Researcher: The target is a multidrug resistance operon repressor from Desulfovibrionaceae, and the site is a helical surface.

Target sequence: MNNKEETIKYMTGRLIRIINKHLRIEEQPIPISEGVELTSSEVHCLQAIGLNEGTNLKSIASVMGVSKSAVSQMVSKLEKKKLVRKDRALDNNKEFLAFLTDSGWEAFNIHQEFHERHMHNLLGRLDEFSDPQIASASAILAVVETVVDERMSEIFSRLK

Starting nanobody: QVQLQESGGGLVQPGGSLRLSCAASGFTFGIFSMSWVRQAPGEGREWVSYIISDGGITYYADSVKGRFTIARDNVKNTLYLLMDSLKSDDTAVYYCARALRNYFAPKFKLYVTVWGQGTQVTVSS

The two are predicted to dock like this:
């Protein structure tokens, strides 16, 4: 039997373990300031608002892939934590536009720099590998991602 | 109110040096990442450099790498850009920016939350 197939199976198992560890990390509350923590969902909502500042809650829900009701609940929680504010649209009194407060931008930046520090550490750990070795790994992951995309398309087609 | 005020721009000959400063006020400077962004005449804005809140990690656009140095002084609430070996292509308005990057984006992309007024740098013989 070929060693390549065995190596690919080990690689796939490792990828699954990495995904599971990431999900466990995402379940942990994210400390922002003394006595203030955010869930992963609240952080993602905060990020969506910051990256799409001044848009309505329906658009934020579309970006996040969740219902408008779910976004409304998350925005309400973020507003109570003073991280988000709402303003009425100039042309549409029935819609609210979402913005980050200064504390909201602070929270976004803390989360972003958490990722930057971990990426910086990873880059240092991978520095011993050559450019061709990194490019090969990237190409392999791209193929894996394509296979996953096809599986997702197949699943959602059946669920109609 | 939240303000970023640049200074230190001017006219300089190719091969010369300039030091830009950016005074920050109205927010807690030391907990925000910061950036320099430039805009050449008739062109779009180009990200130049980025520094995280404690100064421990910096990034540079390929066009300035090895020639420019970003630094910050969190006691004085000041951001710096030391520009060495200046070229005519460096001619632009330089903006100090309070900015974030989207970590998940495949290329470096900034989301600017506060813009400075800009300072002109002209590299001409």
């Amino acid at each position: 039997m070929n060693n390549k197939e065995e190596t690919i199976k080990y690689m796939t198992g490792r990828l699954i373990r990495i995904i599971n560890k990431h999900l466990r990390i995402e379940e942990q509350p994210i400390p922002i300031s003394e006595g203030v923590e955010l869930t992963s969902s609240e952080v993602h909502c905060l990020q969506a608002i910051g990256l799409n500042e001044g848009t309505n809650l329906k658009s934020i829900a579309s970006v996040m892939g969740v219902s408008k009701s779910a976004v409304s609940q998350m925005v309400s929680k973020l507003e109570k934590k003073k991280l988000v504010r709402k303003d009425r649209a100039l042309d549409n009194n029935k819609e609210f536009l979402a913005f980050l407060t200064d504390s909201g931008w602070e929270a976004f930046n803390i989360h972003q720099e958490f990722h930057e520090r971990h990426m910086h550490n990873l880059l240092g750990r991978l520095d011993e590998f050559s450019d061709p070795q990194i490019a090969s790994a990237s190409a392999i992951l791209a193929v894996v991602e394509t296979v996953v995309d096809e599986r997702m398309s197949e699943i959602f087609s059946r669920l109609k | 109110q939240v303000q970023l005020q640049e200074s230190g721009g001017g006219l300089v000959q190719p091969g010369g040096s300039l030091r830009l400063s950016c005074a920050a006020s109205g927010f807690t400077f030391g907990i925000f990442s910061m950036s320099w962004v430039r805009q050449a005449p008739g062109e779009g804005r180009e990200w130049v450099s980025y520094i995280i809140s404690d100064g421990g990690i910096t990034y540079y656009a390929d066009s300035v790498k090895g020639r420019f140095t970003i630094a910050r002084d969190n006691v004085k609430n000041t951001l710096y850009l030391l520009m060495d070996s200046l070229k005519s292509d460096d001619t632009a308005v330089y903006y100090c920016a309070r900015a974030l990057r989207n970590y998940f984006a495949p290329k470096f992309k900034l989301y600017v939350t506060v813009w400075g007024q800009g300072t002109q740098v002209t590299v001409s013989s």

Modeller: Every structure and binding effect here is predicted rather than measured. Numbering runs sequentially along each chain. Mutated residues are always the binder's, and the residues they touch are the target's. Each round starts from the incumbent, the best design so far.

Researcher: In CDR3, Arg101 forms a salt bridge with Glu116, and Phe104 grazes His115. Does Arg101 to His with Phe104 to Leu help or hurt?

Modeller: It helps in the prediction, making this the incumbent. His101 hydrogen-bonds to Glu116 and adds a backbone hydrogen bond with Gln112, while Leu104 brushes Met119. Those bonds may offset the lost salt bridge, but neither mutation is tested alone.

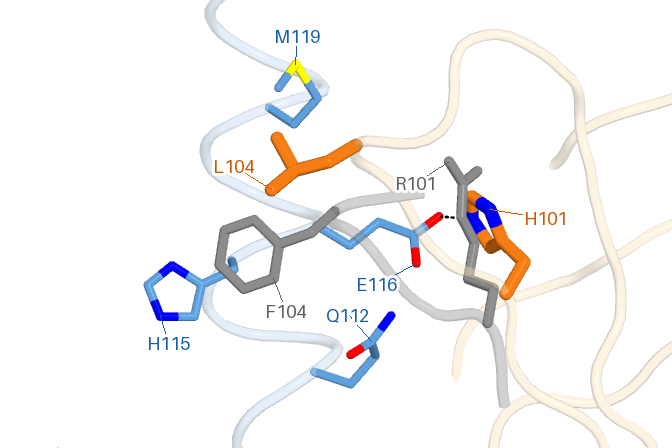
Arg101 to His and Phe104 to Leu, old side chains gray and new orange, with target Gln112, His115, Glu116 and Met119 in blue. Dashes in these pictures mark polar contacts in a single prediction; the text follows the consensus of the predictions, so the two can differ.

Researcher: Ser53 in CDR2 hydrogen-bonds to Glu113; in CDR3, Arg98 skims Trp105 and Thr113 rests against it. Do Ser53 to Met, Arg98 to Phe and Thr113 to Ile improve binding?

Modeller: No, predicted binding is far worse, and no reliable pose emerges. Methionine cannot replace serine's hydroxyl bond, which is one possible cause.

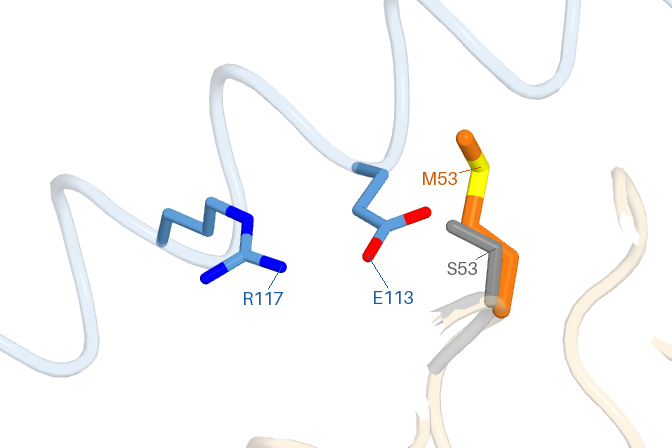
Ser53 to Met beside target Glu113 and Arg117.

Researcher: Phe32 in CDR1 lies against Trp105, Glu106 and Asn109, Arg98 grazes Trp105, and CDR3's Tyr111 meets Leu51. Do Phe32 to Leu, Arg98 to Glu and Tyr111 to Trp gain affinity?

Modeller: No, computed affinity falls sharply. The binder's placement is uncertain, so contacts cannot say whether the lost ring, reversed charge or added bulk is responsible.

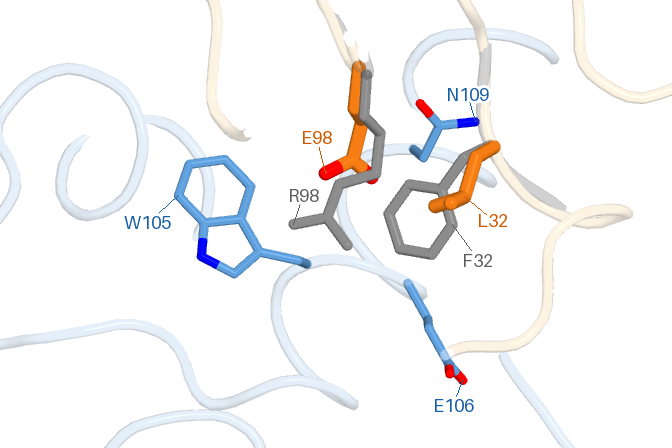
Phe32 to Leu and Arg98 to Glu, overlaid on the earlier design's pose, with target Trp105, Glu106 and Asn109.

Researcher: Ser53 bonds to Glu113, and Tyr59, also in CDR2, to Glu116. If the incumbent acquires Ser53 to Tyr and Tyr59 to Ser, which way does binding move?

Modeller: Steeply downward, the predictions say, without a dependable pose. Tyrosine may crowd position 53, while serine at 59 may be too short to reach its glutamate.

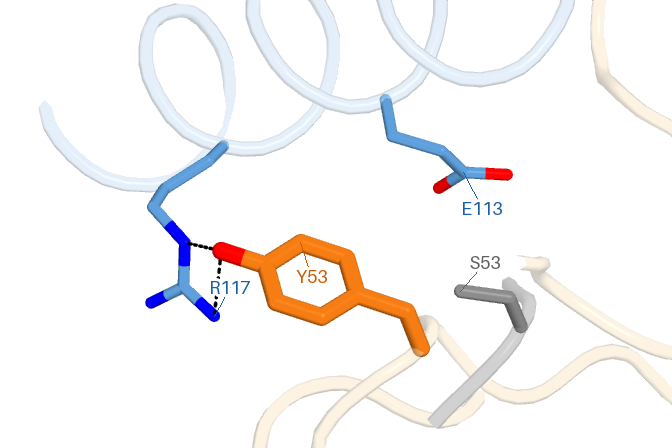
Ser53 to Tyr beside target Glu113 and Arg117.

Researcher: His101 bonds to Gln112 and Glu116. Tyr103 touches both, plus His115 and Met119, and Leu104 brushes Met119. Tell me whether His101 to Arg, Tyr103 to Pro and Leu104 to Trp affect binding.

Modeller: They seem to: modelled binding improves, and all three carry forward. Arg101 regains the Glu116 salt bridge and keeps the Gln112 backbone bond. Pro103 sits against His115, Glu116 and Met119, and Trp104 covers His115, His118 and Met119. Proline may stiffen the loop while tryptophan buries more surface, though their shares are unknown.

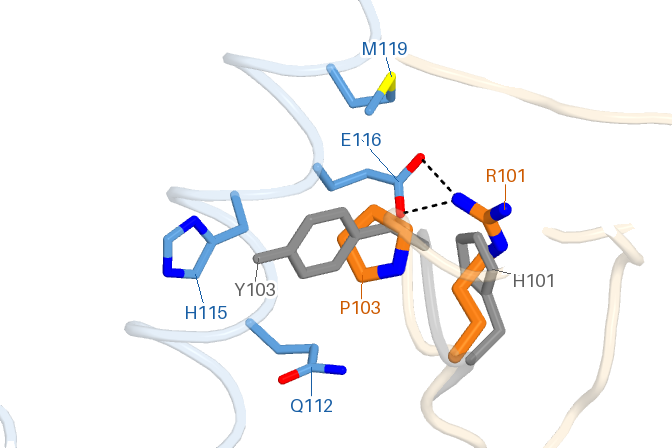
Tyr103 to Pro and His101 to Arg with target Gln112, His115, Glu116 and Met119.

Researcher: CDR3's Leu100 nestles against Trp105, Phe108 and Asn109, and Tyr111 against Leu51. Is the version with Leu100 to Arg and Tyr111 to Trp a better binder than the incumbent?

Modeller: No, it is predicted to be much poorer. Trp111 still meets Leu51, but Arg100 touches Phe108 and Gln112, leaving Trp105 and Asn109. Binder Ser33 loses its hydrogen bonds to Asn109, although binder Ile52 gains contact with Glu116. A charge probably suits this largely aromatic patch poorly.

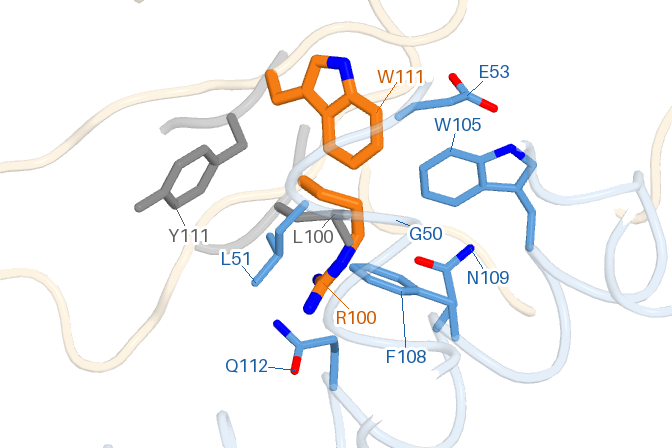
Leu100 to Arg and Tyr111 to Trp with target Leu51, Trp105, Phe108, Asn109 and Gln112.

Researcher: Ile57 in CDR2 lies along Glu116, Arg117 and His120, and Arg101 holds Gln112 and Glu116. Does Ile57 to Trp with Arg101 to His help or hurt?

Modeller: It hurts predicted binding badly, leaving no trustworthy pose. Histidine at 101 belonged to an earlier improvement, so suspicion leans toward tryptophan's bulk, though CDR3 has changed since then.

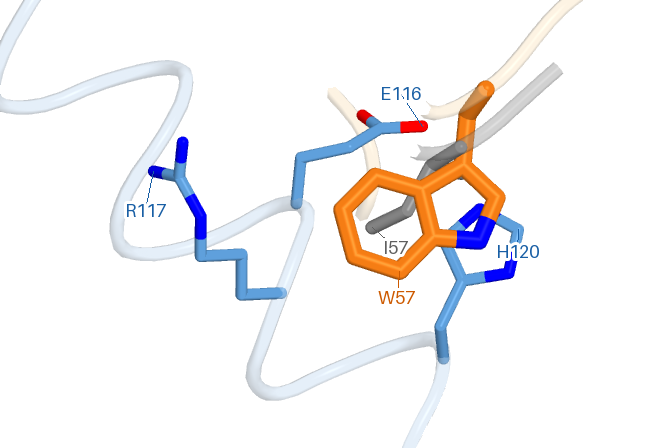
Ile57 to Trp beside target Glu116, Arg117 and His120.

Researcher: Tyr111 contacts Leu51, and Thr113 contacts Trp105. Do Tyr111 to Phe and Thr113 to Val make the nanobody bind better?

Modeller: Yes, predicted binding goes up, and this becomes the incumbent. Both keep their partners, so no new contact explains it. Each sheds a hydroxyl while roughly preserving shape, which plausibly suits these hydrophobic neighbours.

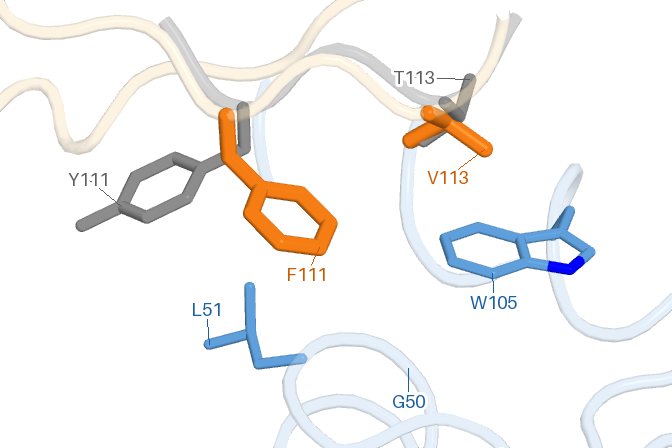
Tyr111 to Phe and Thr113 to Val with target Gly50, Leu51 and Trp105.

Researcher: Ile57 spans Glu116, Arg117 and His120, while Tyr59 leans on Glu116 and hydrogen-bonds to it. Is Ile57 to Leu with Tyr59 to Arg a gain in affinity?

Modeller: No, it greatly reduces expected affinity. Leu57 keeps only His120, and Arg59 merely grazes Leu123. Elsewhere, binder Ser33 gains a bond to Glu113 and binder Tyr50 meets Glu116, while binder Ile31 and Leu100 lose Ile110 and Asn109 respectively. Both mutated residues let go of Glu116, which may be the main cost.

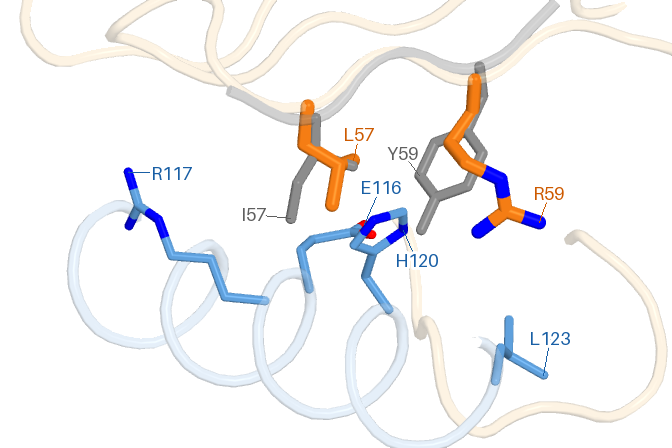
Ile57 to Leu and Tyr59 to Arg with target Glu116, Arg117, His120 and Leu123.

Researcher: Leu100 now touches Trp105, Phe108, Asn109 and Gln112; Trp104 rests on Met119, and Val113 on Trp105. With Leu100 to Pro, Trp104 to Tyr and Val113 to Thr, where would binding move?

Modeller: Downward, by prediction. Tyr104 keeps Met119 and hydrogen-bonds to His115, and Thr113 keeps Trp105, but Pro100 retains only Phe108. Binder Arg101 loses its Gln112 backbone bond, and CDR2 contacts shift. Reduced packing at 100 probably contributes, as may the hydroxyl returning at 113.

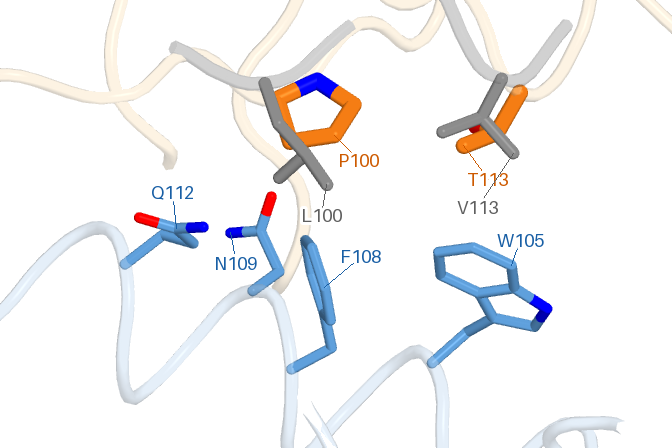
Leu100 to Pro and Val113 to Thr with target Trp105, Phe108, Asn109 and Gln112.

Researcher: Phe32 meets Trp105, Glu106 and Asn109, Ser53 bonds to Glu113, and Arg101 pairs with Glu116. Tell me whether Phe32 to His, Ser53 to His and Arg101 to His affect binding.

Modeller: They appear to: computed binding weakens greatly, and the pose is unresolved. Every round that enlarges Ser53 fares badly, suggesting limited room, though other mutations always accompany it.

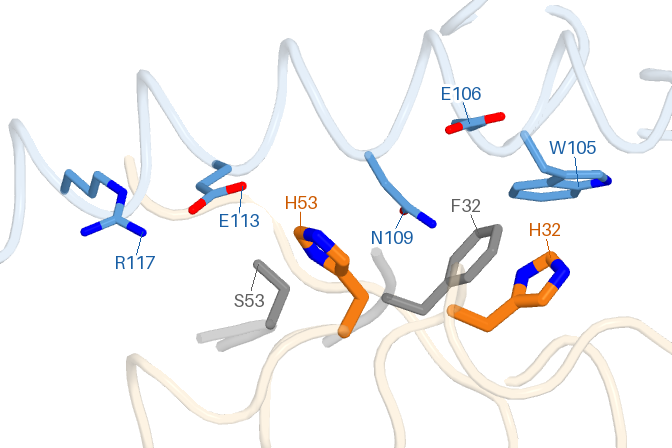
Phe32 to His and Ser53 to His with target Trp105, Glu106, Asn109, Glu113 and Arg117.

Researcher: CDR2's Asp54 forms a salt bridge with Arg117, which Ile57 also touches, and Leu100 sits against the patch around Phe108. Do Asp54 to Arg, Ile57 to Thr and Leu100 to Phe give a better binder?

Modeller: No, a far poorer one in the predictions, with no convincing placement. Arginine at 54 could repel Arg117, and the other mutations may disturb packing.

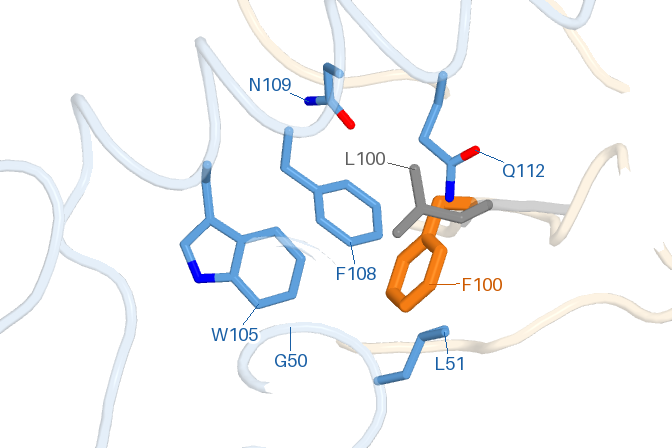
Leu100 to Phe with target Leu51, Trp105, Phe108, Asn109 and Gln112.

Researcher: Arg98 skims Trp105, while Arg101 engages Gln112 and Glu116. Does Arg98 to Ser with Arg101 to Leu help or hurt?

Modeller: It hurts modelled binding severely, and the new contacts are uncertain. Unlike arginine or histidine, leucine offers Glu116 no polar partner, a plausible cause. Arg98 may also matter more than its light contact suggests.

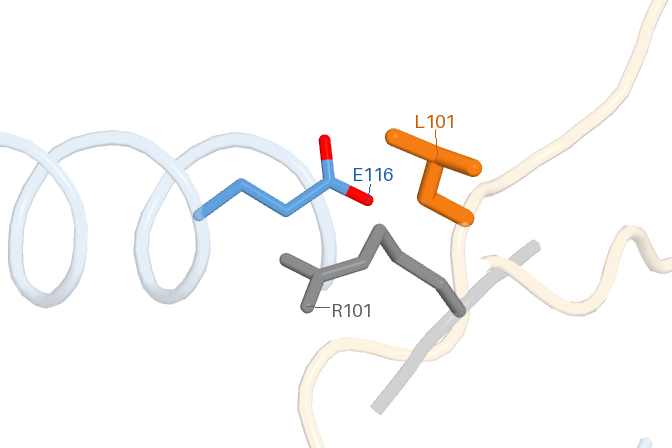
Arg101 to Leu beside target Glu116.

Researcher: Tyr59 bonds to Glu116 and lies against it, and Val113 touches Trp105. Do Tyr59 to His and Val113 to Leu strengthen binding?

Modeller: No, the variant is predicted to bind worse. Leu113 still meets Trp105, and His59 keeps the hydrogen bond but loses the packing. Binder Ile52 picks up Glu116, while binder Ile31 leaves Ile110. The smaller ring at 59 may cover Glu116 less well.

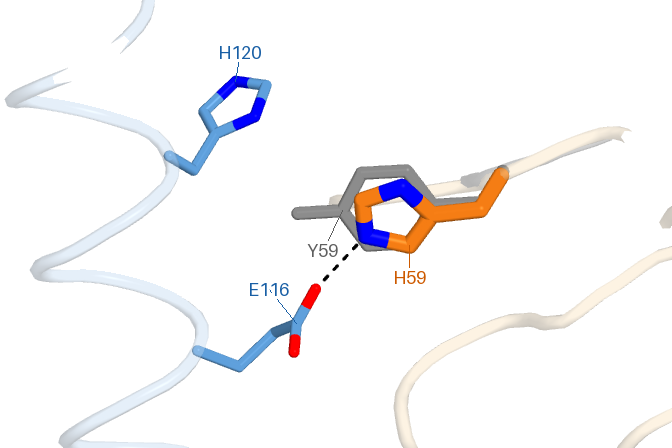
Tyr59 to His beside target Glu116 and His120.

Researcher: In CDR1, Ile31 touches Glu106 and Ile110, and both it and Ser33 hydrogen-bond to Asn109. Asp54 pairs with Arg117. Do Ile31 to Thr, Ser33 to Arg and Asp54 to Lys raise affinity?

Modeller: No, predicted affinity drops steeply, without a credible pose. Arginine may not fit where serine approaches the helix, and lysine would put a like charge near Arg117.

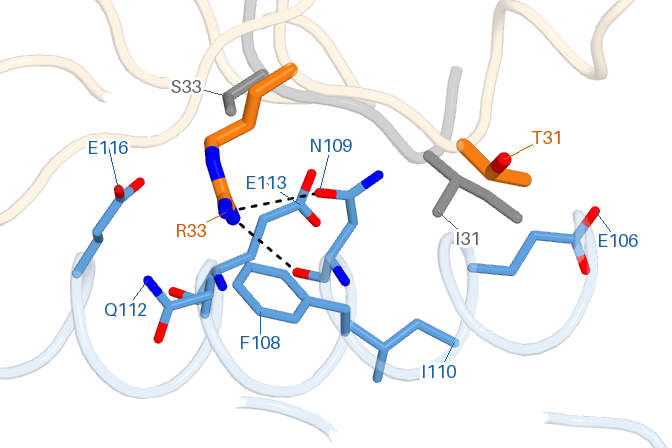
Ser33 to Arg and Ile31 to Thr with target Glu106, Asn109, Ile110 and Glu113.

Researcher: Which design comes out best overall?

Modeller: The one carrying Tyr103 to Pro, Phe104 to Trp, Tyr111 to Phe and Thr113 to Val, with Arg101 as at the start. It is predicted to bind far better than the starting nanobody, with moderate confidence in its interface.

Its sequence: QVQLQESGGGLVQPGGSLRLSCAASGFTFGIFSMSWVRQAPGEGREWVSYIISDGGITYYADSVKGRFTIARDNVKNTLYLLMDSLKSDDTAVYYCARALRNPWAPKFKLFVVVWGQGTQVTVSS

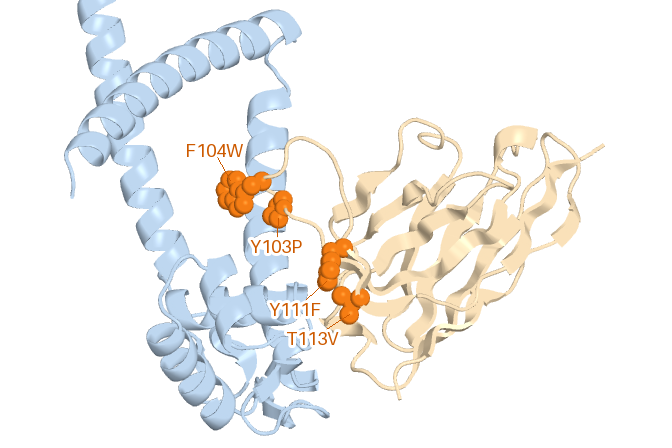
The whole final complex, target pale blue and binder pale orange, with side chains that differ from the start as orange spheres.

Researcher: What does this target want from a binder?

Modeller: Mutations come in groups, so individual preferences are inferences. The predictions favor hydrophobic side chains around target Trp105, Phe108 and Leu51, supplied by binder Phe32, Leu100, Phe111 and Val113, and binder Pro103 and Trp104 against Met119.

They also favor small hydrogen-bonding residues at binder positions 33 and 53, facing Asn109 and Glu113. Binder Asp54 complements Arg117, while binder Ile57, Tyr59 and Arg101 surround Glu116. They disfavor enlarging those serines, a positive charge at 54, replacing Arg98, a nonpolar residue at 101, and giving up packing at 57, 59 or 100.